The target is a META domain-containing protein from Pseudozobellia sp. WGM2.

Target sequence: MKHLKWLLLSGMLLMLSCNSDDSTTDEETDNKLIGTWELLRHENIDGGSANESPAGESPITITFSPDNNYTGSTQNNEFDGEFENDEQSIILTKFVTTAVSETEWGTTFYNALGESTQENNLNIVLQYAISSDSLFLKYNETRRMLLIQK

Starting minibinder sequence: MITFNEAIELAAELVRDGEKGYEDEDGTIYLLEVEDDDDDDYIDATLTVLEADDDDDYEPIGPYQFRIKKEQ

Predicted complex (target, then binder):
Amino acid sequence: MKHLKWLLLSGMLLMLSCNSDDSTTDEETDNKLIGTWELLRHENIDGGSANESPAGESPITITFSPDNNYTGSTQNNEFDGEFENDEQSIILTKFVTTAVSETEWGTTFYNALGESTQENNLNIVLQYAISSDSLFLKYNETRRMLLIQK
Amino acid sequence: MITFNEAIELAAELVRDGEKGYEDEDGTIYLLEVEDDDDDDYIDATLTVLEADDDDDYEPIGPYQFRIKKEQ
């Protein structure tokens, strides 16, 4: 009698929590922005011109975390803040940085962020696309950054 | 108007020197508000840009908000 009721309660599939774990995993897989990315080059969207990362300099990286925080570094600086993204755009908010003079490579990176910065609220708005291990960040009408997943 | 990278450098310099503002050759005013909690590793800084219009009114842009790590 009691066992039959407990079997039905167990049969309520409250153990579907295991299946929900799989569903949660699928949702995290759908946000491919999460992870660490290294800047390889600045390039024209239509091809041709490119500026490659220099061999003798520490890589520029950005890490996007599931808690909606980002962190990153250049050779000379560290930065962090909060982000939101949808399928097409990343919004970086609450940007905080150390203030050390940059290399040419680091200056080019900060200038790219600056080209995407809204004057009224300081949000950095980047159009993005992910293809395999590549992250493309468009920062003006003609130029984008290419980053590779680490 | 200064670039984002120049704004960071200006703010860091103003914090280091204890200055509250800067006026450029075009009459644009950059105002820095600083909150320095001795118990914090960061100085909180807000940079407001004031551009003069034709009527001698100032139009605020921003504010730019950032944190400067102490002991740089």
């Amino acid at each position: 009698m009691k066992h039959l009721k407990w079997l039905l309660l167990s049969g309520m599939l409250l153990m579907l929590s295991c299946n929900s774990d799989d569903s949660t995993t699928d949702e995290e897989t759908d946000n491919k922005l999460i992870g660490t990315w290294e800047l390889l080059r600045h390039e024209n969207i239509d091809g041709g011109s490119a500026n490659e990362s220099p061999a003798g300099e520490s890589p520029i990286t950005i890490t996007f975390s599931p808690d909606n925080n980002y962190t990153g570094s250049t050779q000379n600086n560290e930065f962090d803040g909060e982000f939101e993204n949808d399928e097409q755009s990343i919004i970086l908010t609450k940007f905080v940085t150390t203030a050390v003079s940059e290399t040419e490579w680091g200056t080019t990176f900060y200038n790219a962020l600056g080209e995407s910065t809204q004057e009224n609220n300081l949000n950095i708005v980047l159009q993005y696309a992910i293809s395999s291990d590549s992250l493309f960040l468009k920062y003006n009408e003609t130029r984008r950054m290419l980053l590779i997943q680490k | 108007m200064i670039t984002f990278n120049e704004a960071i450098e200006l703010a860091a310099e103003l914090v280091r020197d204890g200055e509250k503002g800067y006026e450029d050759e075009d009459g644009t005013i950059y105002l820095l508000e600083v909150e320095d909690d001795d118990d914090d590793d960061y100085i909180d800084a807000t940079l407001t840009v004031l551009e003069a219009d034709d009527d001698d009114d100032y139009e605020p842009i921003g504010p730019y908000q950032f944190r400067i790590k102490k002991e740089q």

All structures and binding outcomes described here are computed predictions, and none comes from an experiment.

## Step 1: positions 8, 64 and 68

Together, the binder mutations I8->D, Y64->F and I68->S are predicted to be harmful. In the starting design, I8 in helix 1 lies against target T97, A99 and Y110. On binder strand 4, Y64 meets target L122, while I68 has no stable partner. The variant cannot be placed reliably on the target. Burying a charge at position 8 is a plausible cause, though the mutations are not separated. The starting design remains the incumbent, the best so far.

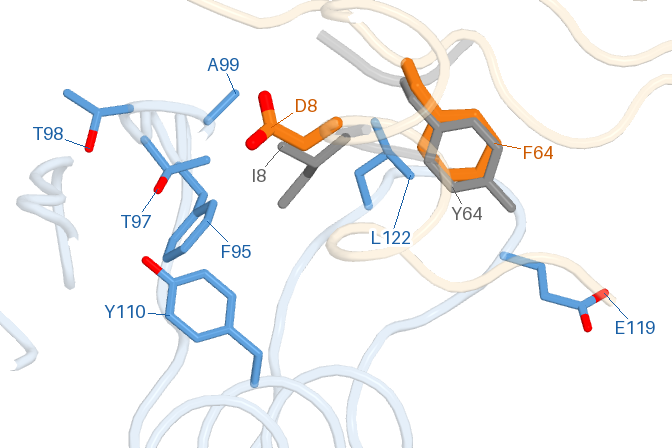
I8->D and Y64->F, overlaid on the earlier pose near target T97, Y110 and L122, with old side chains gray, new ones orange and target residues blue. Only one of the repeated predictions is pictured each time, with dashes for its possible hydrogen bonds; the text counts only contacts that most of the models share.

## Step 2: position 65

Q65->E, on strand 4, is predicted to be tolerated, without gain. The glutamine only grazes target F95, whereas the glutamate rests on target V96 and forms a backbone-to-backbone hydrogen bond with target T97, a bond that needs no particular side chain. Binder N5 gains a hydrogen bond to target N111, but binder I8 loses target T97. These changes may offset each other, and the incumbent stays.

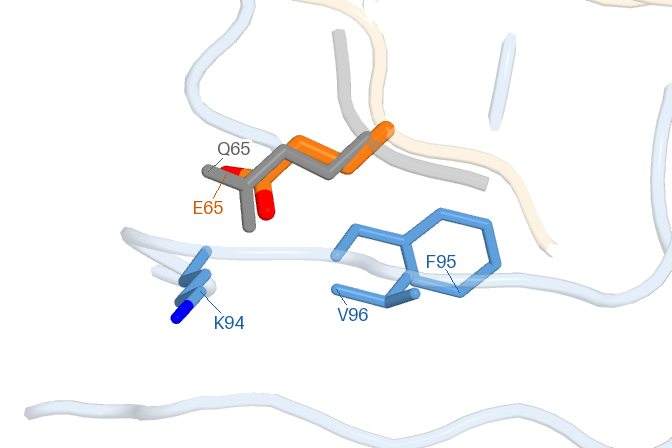
Q65->E beside target K94, F95 and V96, with the old binder overlaid on the new pose.

## Step 3: positions 64, 66 and 72

The combination of Y64->F, F66->Y and Q72->M is inferior by the score and is dropped. Of these binder residues, only Y64 consistently touches the target, at L122; F66 on strand 4 and the terminal Q72 do not. The variant has no dependable binding geometry, so its contacts cannot show which mutation is responsible.

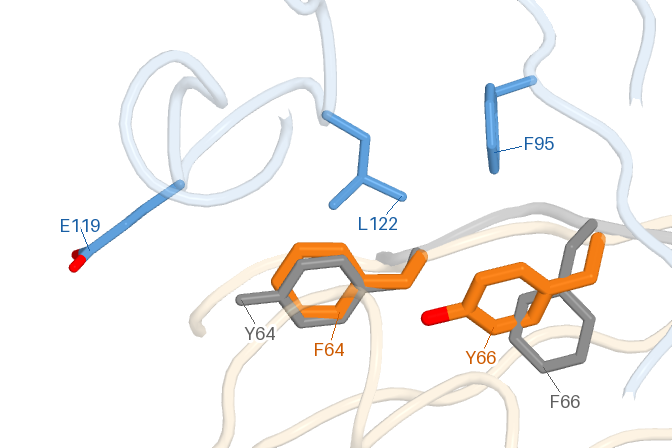
Y64->F and F66->Y, overlaid on the earlier pose near target F95, E119 and L122.

## Step 4: positions 4, 8 and 9

Introducing F4->V, I8->H and E9->L into helix 1 is expected to reduce affinity. In the incumbent, F4 sits against target F95 and G114, I8 covers target T97, A99 and Y110, and E9 skims target S101. The variant's placement is uncertain. A smaller residue at position 4 and a more polar one at position 8 could both erode nonpolar packing, but neither can be blamed individually.

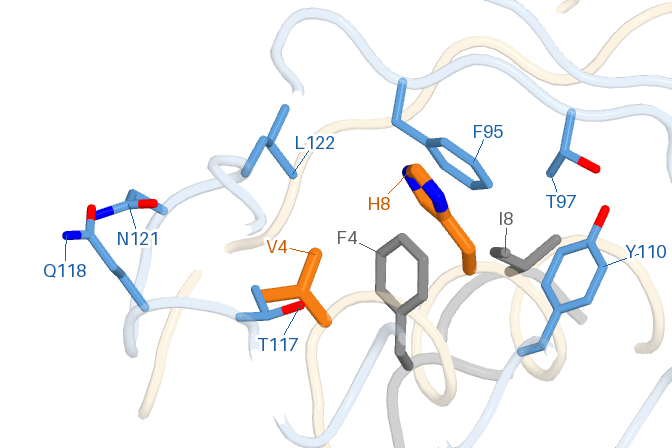
F4->V and I8->H with target residues including F95, T97 and Y110.

## Step 5: position 1

M1->Y is predicted to be harmless but brings no advantage, and it is not kept. The binder's N-terminal methionine leans on target E119. With tyrosine, no reliable arrangement of the complex emerges, so the contacts do not explain the unchanged standing.

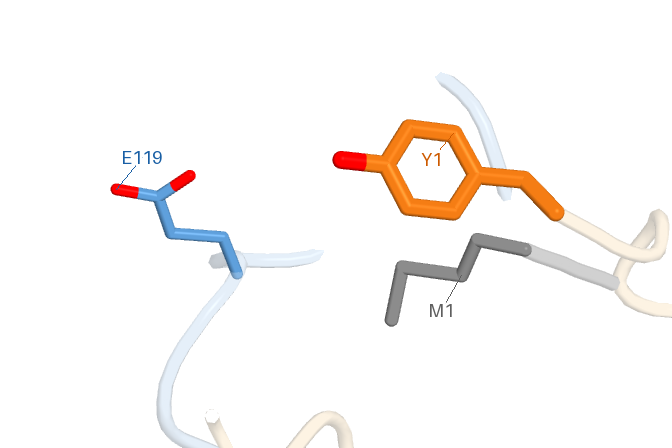
M1->Y beside target E119.

## Step 6: position 1

By the score, M1->S is level with the incumbent, which is retained. The short serine gives up methionine's contact with target E119 and finds no lasting replacement. That terminal contact therefore appears to contribute little.

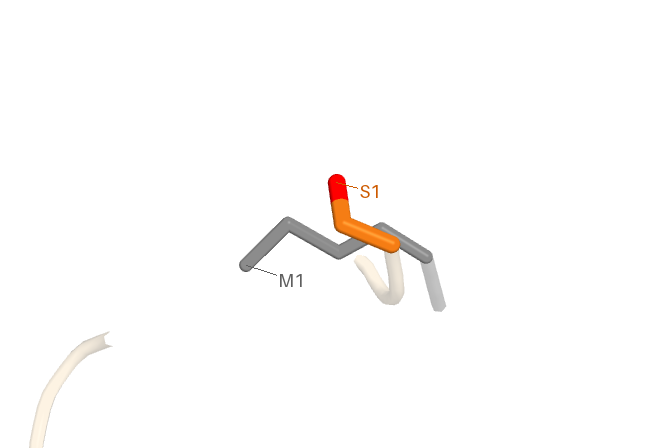
M1->S, with the old binder overlaid on the new pose and no target residue near enough to draw.

## Step 7: position 4

F4->K is predicted to be damaging. It replaces the helix 1 ring that lies on target F95 and G114 with a flexible, charged side chain, and the binder no longer adopts a well-defined position. The likely reason is that this nonpolar patch offers lysine nothing to compensate for the water it would shed.

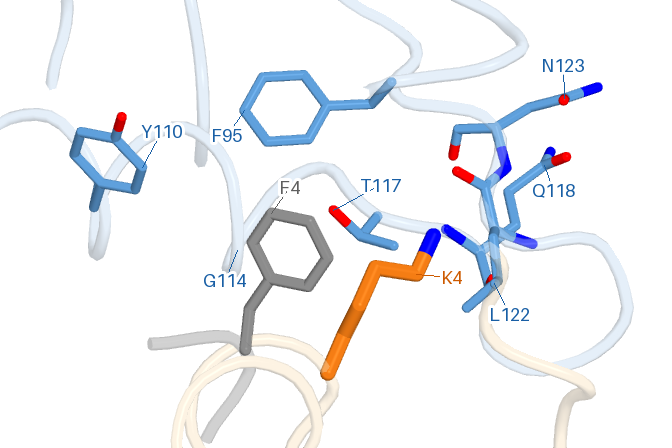
F4->K, overlaid on the earlier pose near target F95, Y110 and G114.

## Step 8: position 8

With I8->F, affinity is expected to fall. The contacts of isoleucine with target T97, A99 and Y110 give way to a complex that cannot be modelled with confidence. Both side chains are hydrophobic, which suggests that size or shape matters here: a rigid ring may not fit where the compact, branched residue does.

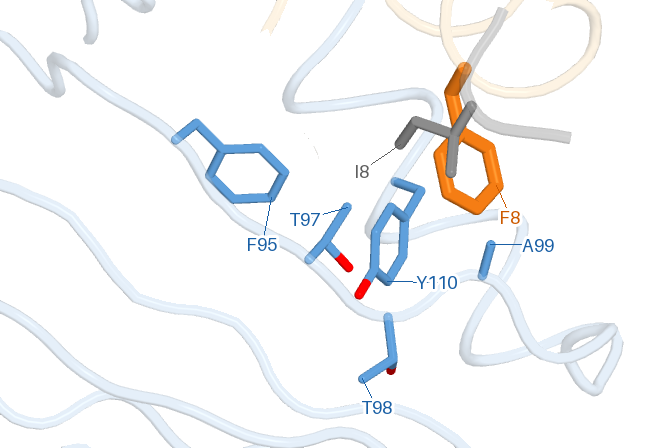
I8->F among target F95, T97, T98, A99 and Y110.

## Step 9: position 4

F4->Y is predicted to be strongly advantageous, and the variant becomes the incumbent. Tyrosine keeps phenylalanine's contacts with target F95 and G114 and adds target Y110, L113 and I124. It appears to fill more of the largely hydrophobic site between the target's helix and strands, with no hydrogen bond evident for its hydroxyl.

Elsewhere, binder M1 reaches target T117, and binder N5 forms hydrogen bonds to target N111 and the backbone of target T107, while binder I8 loses target T97. Part of the benefit may thus come from better seating of helix 1.

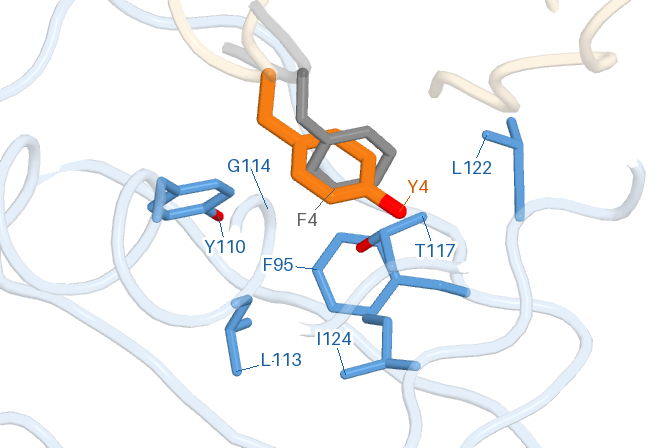
F4->Y surrounded by target F95, Y110, L113, G114 and I124.

## Step 10: positions 4, 5 and 63

The variant carrying Y4->M, N5->Y and P63->N is superior by the score, and all three mutations are carried forward. Methionine at position 4 retains target F95, Y110, L113 and I124, though not G114. At position 5, asparagine's hydrogen bonds to target T107 and N111 are exchanged for a tyrosine that bonds to the backbone of target E102 and lies along target E102, T107 and Y110. Position 63, on strand 4, only brushes target L122 before and after.

The binder also shifts: its I8 regains target T97, its M1 leaves target T117, and its E9 loses a hydrogen bond to target S101. The broader packing of binder Y5 is an attractive explanation, but this step does not isolate it.

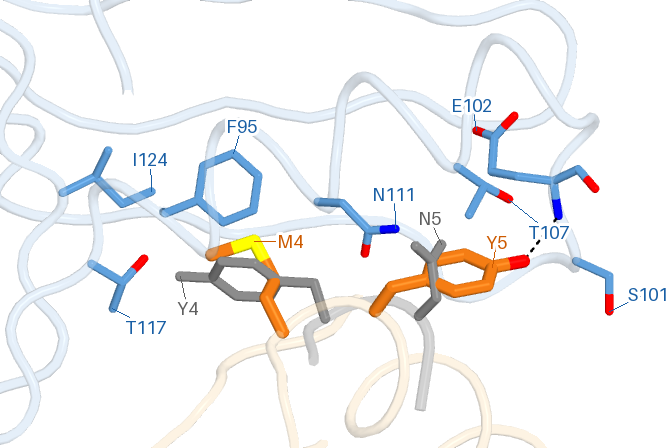
Y4->M and N5->Y with target F95, E102, T107, N111 and I124.

## Step 11: position 12

A12->T, in helix 1, is predicted to be neutral. Alanine makes marginal contact with target A99, and threonine forms a hydrogen bond to that residue's backbone. Binder R67 also gains a main-chain hydrogen bond with target A99. The new bonds may merely replace bonds to water, and the mutation is not adopted.

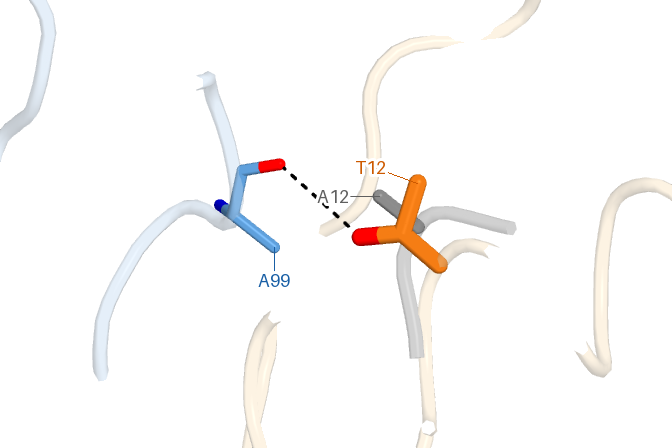
A12->T next to target A99.

## Step 12: position 5

The mutation Y5->Q is predicted to be harmful. Glutamine still touches target E102 and T107, and its backbone bonds to target N111, but it lacks tyrosine's hydrogen bond to the target E102 backbone and its contact with target Y110. Binder M4 also loses target I124, and binder N63 replaces Y64 against target L122. This supports a role for tyrosine's combination of a broad ring and a polar tip.

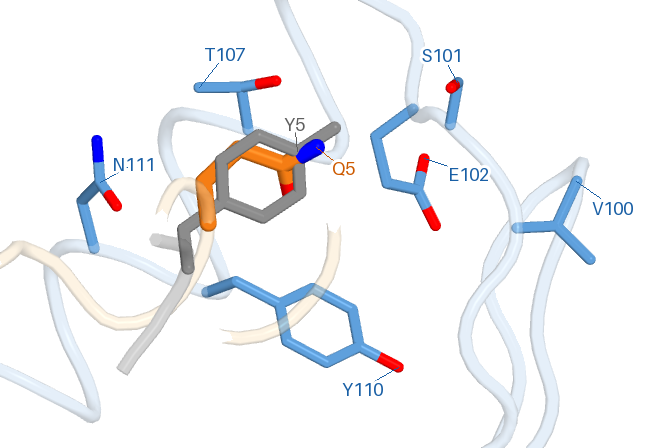
Y5->Q near target E102, T107, Y110 and N111.

## Step 13: position 12

Little change in affinity is expected from A12->G. Removing the methyl group ends a faint contact with target A99. Since alanine, threonine and glycine fare alike, this helix position seems peripheral to the interface, and the incumbent keeps alanine.

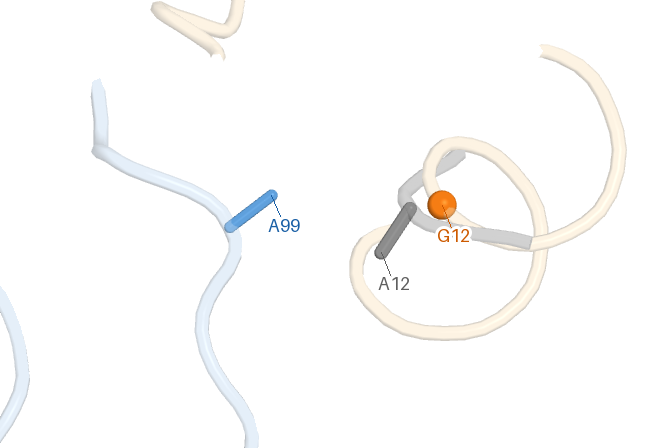
A12->G next to target A99.

## Step 14: positions 5, 64 and 65

Y5->R, Y64->A and Q65->Y are jointly predicted to be severely damaging. Each alters an engaged binder residue: Y5 contacts target E102, T107 and Y110, Y64 rests on target L122, and Q65 touches target V96 while pairing its backbone with target T97. No trustworthy placement is found for the variant. Disturbing helix 1 and strand 4 at once may explain the size of the loss, but each mutation's share is unknown.

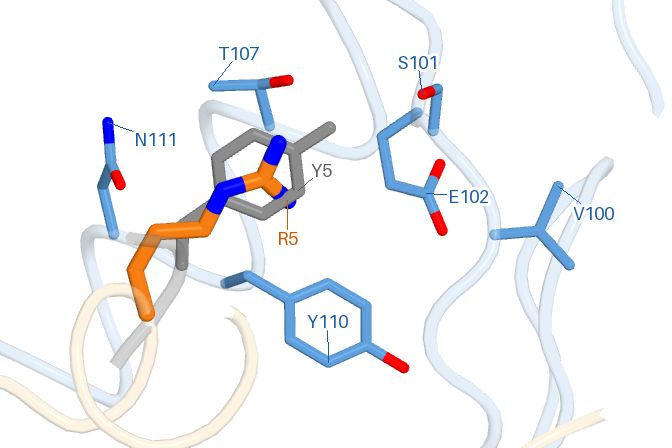
Y5->R near target S101, E102, T107 and Y110.

## Step 15: position 63

N63->V is predicted to be tolerated and leaves the incumbent in place. Like asparagine, valine makes only glancing contact with target L122. Added hydrophobicity probably earns nothing because this strand 4 side chain has so little target surface within reach.

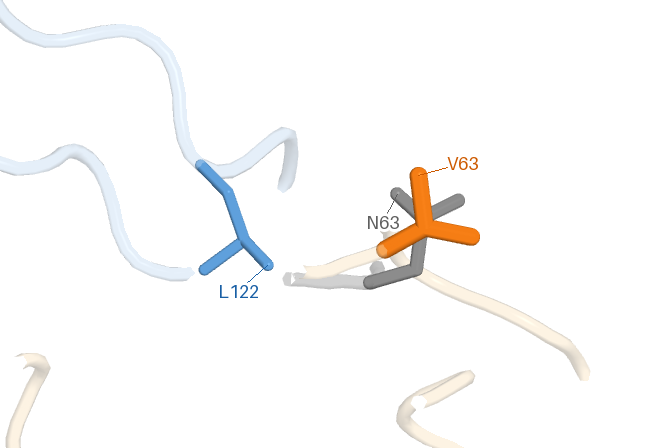
N63->V beside target L122.

## Step 16: position 64

Y64->R is expected to enhance affinity greatly and gives a new incumbent. Arginine preserves tyrosine's contact with target L122 and adds a hydrogen bond to its backbone. Its aliphatic stem can lie against a leucine while its guanidinium group donates to a carbonyl, which may be why it suits this site; no salt bridge is seen for it.

The binder's N-terminus may contribute too, as its M1 now meets target L122 and its T3 both touches and hydrogen-bonds to target N111. Binder Y5 loses target Y110, so that contact seems dispensable.

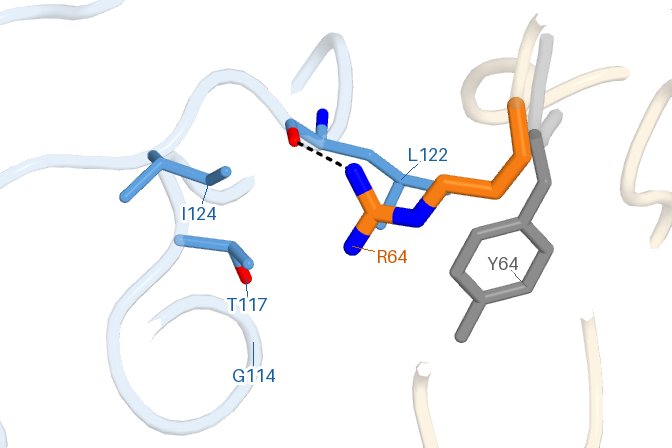
Y64->R with target G114, T117, L122 and I124.

## Step 17: positions 3, 4 and 62

With T3->L, M4->L and G62->V, the design is far inferior by the score. Leucine at position 3, just before helix 1, still touches target N111 but cannot supply threonine's hydrogen bond. Leucine at position 4 keeps target F95, Y110 and G114 but misses target I124, which the longer methionine reaches. On strand 4, valine loses glycine's light contact with target N121 and L122.

Binder M1 and V49 also leave target L122, and binder I68 leaves target A99. The interface appears to loosen broadly, and no single mutation can be held responsible.

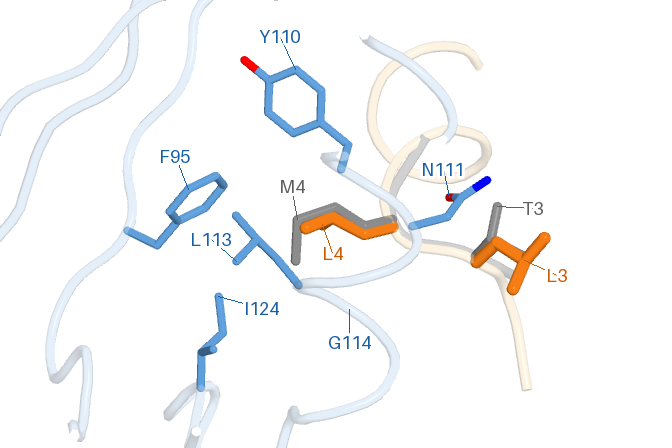
M4->L and T3->L with target F95, Y110, N111, G114 and I124.

## Step 18: position 8

I8->W is predicted to be very harmful. Tryptophan keeps target A99 and Y110 but trades target T97 for the target loop residues V100 and E102. Binder T3 loses its hydrogen bond and packing with target N111, and binder M4 loses target G114. New contacts from binder M1, R64 and R67 to target E119, T117 and T98, respectively, do not compensate. The bulky ring probably unseats the start of helix 1, in keeping with the poor result for phenylalanine here.

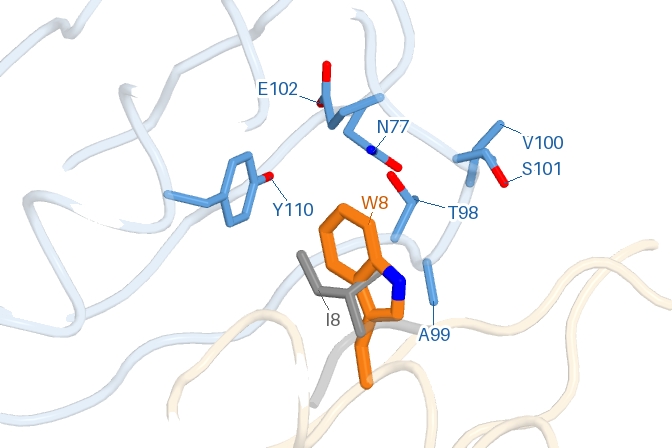
I8->W near target A99, V100, E102 and Y110.

## Final design and target preferences

The best design is the incumbent from step 16. It differs from the start by F4->M, N5->Y, P63->N and Y64->R, is far superior to it by the score, and has a confidently predicted interface.

Final sequence: MITMYEAIELAAELVRDGEKGYEDEDGTIYLLEVEDDDDDDYIDATLTVLEADDDDDYEPIGNRQFRIKKEQ

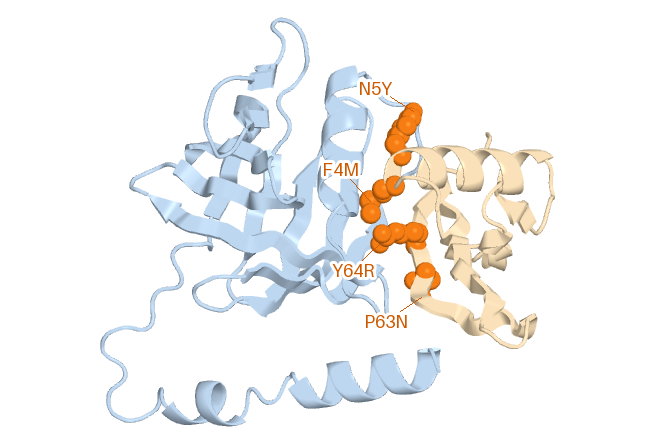
The whole final complex, with the target pale blue, the binder pale orange and the side chains that differ from the start as orange spheres.

The predictions favor a binder that engages this target through both helix 1 and strand 4. On the helix, position 4 does best with an uncharged, largely hydrophobic side chain, tyrosine or methionine, that reaches target F95, Y110 and I124. Position 5 favors tyrosine, which bonds to the target E102 backbone, and position 8 favors the compact isoleucine against target T97, A99 and Y110. Binder T3 adds a hydrogen bond to target N111, although its value is not tested alone.

On the strand, the predictions favor arginine at position 64, both lying against target L122 and bonding to its backbone. In the final model, binder Q65 and R67 pair their backbones with target T97, binder I61 does so with target N121, and binder R67 forms a salt bridge with target D80. Their separate contributions are unknown.

The predictions argue against lysine at position 4, glutamine in place of tyrosine at position 5, and large aromatic rings at position 8. Binder positions 1, 12 and 63 appear permissive, as the single substitutions tried there make little difference to predicted binding.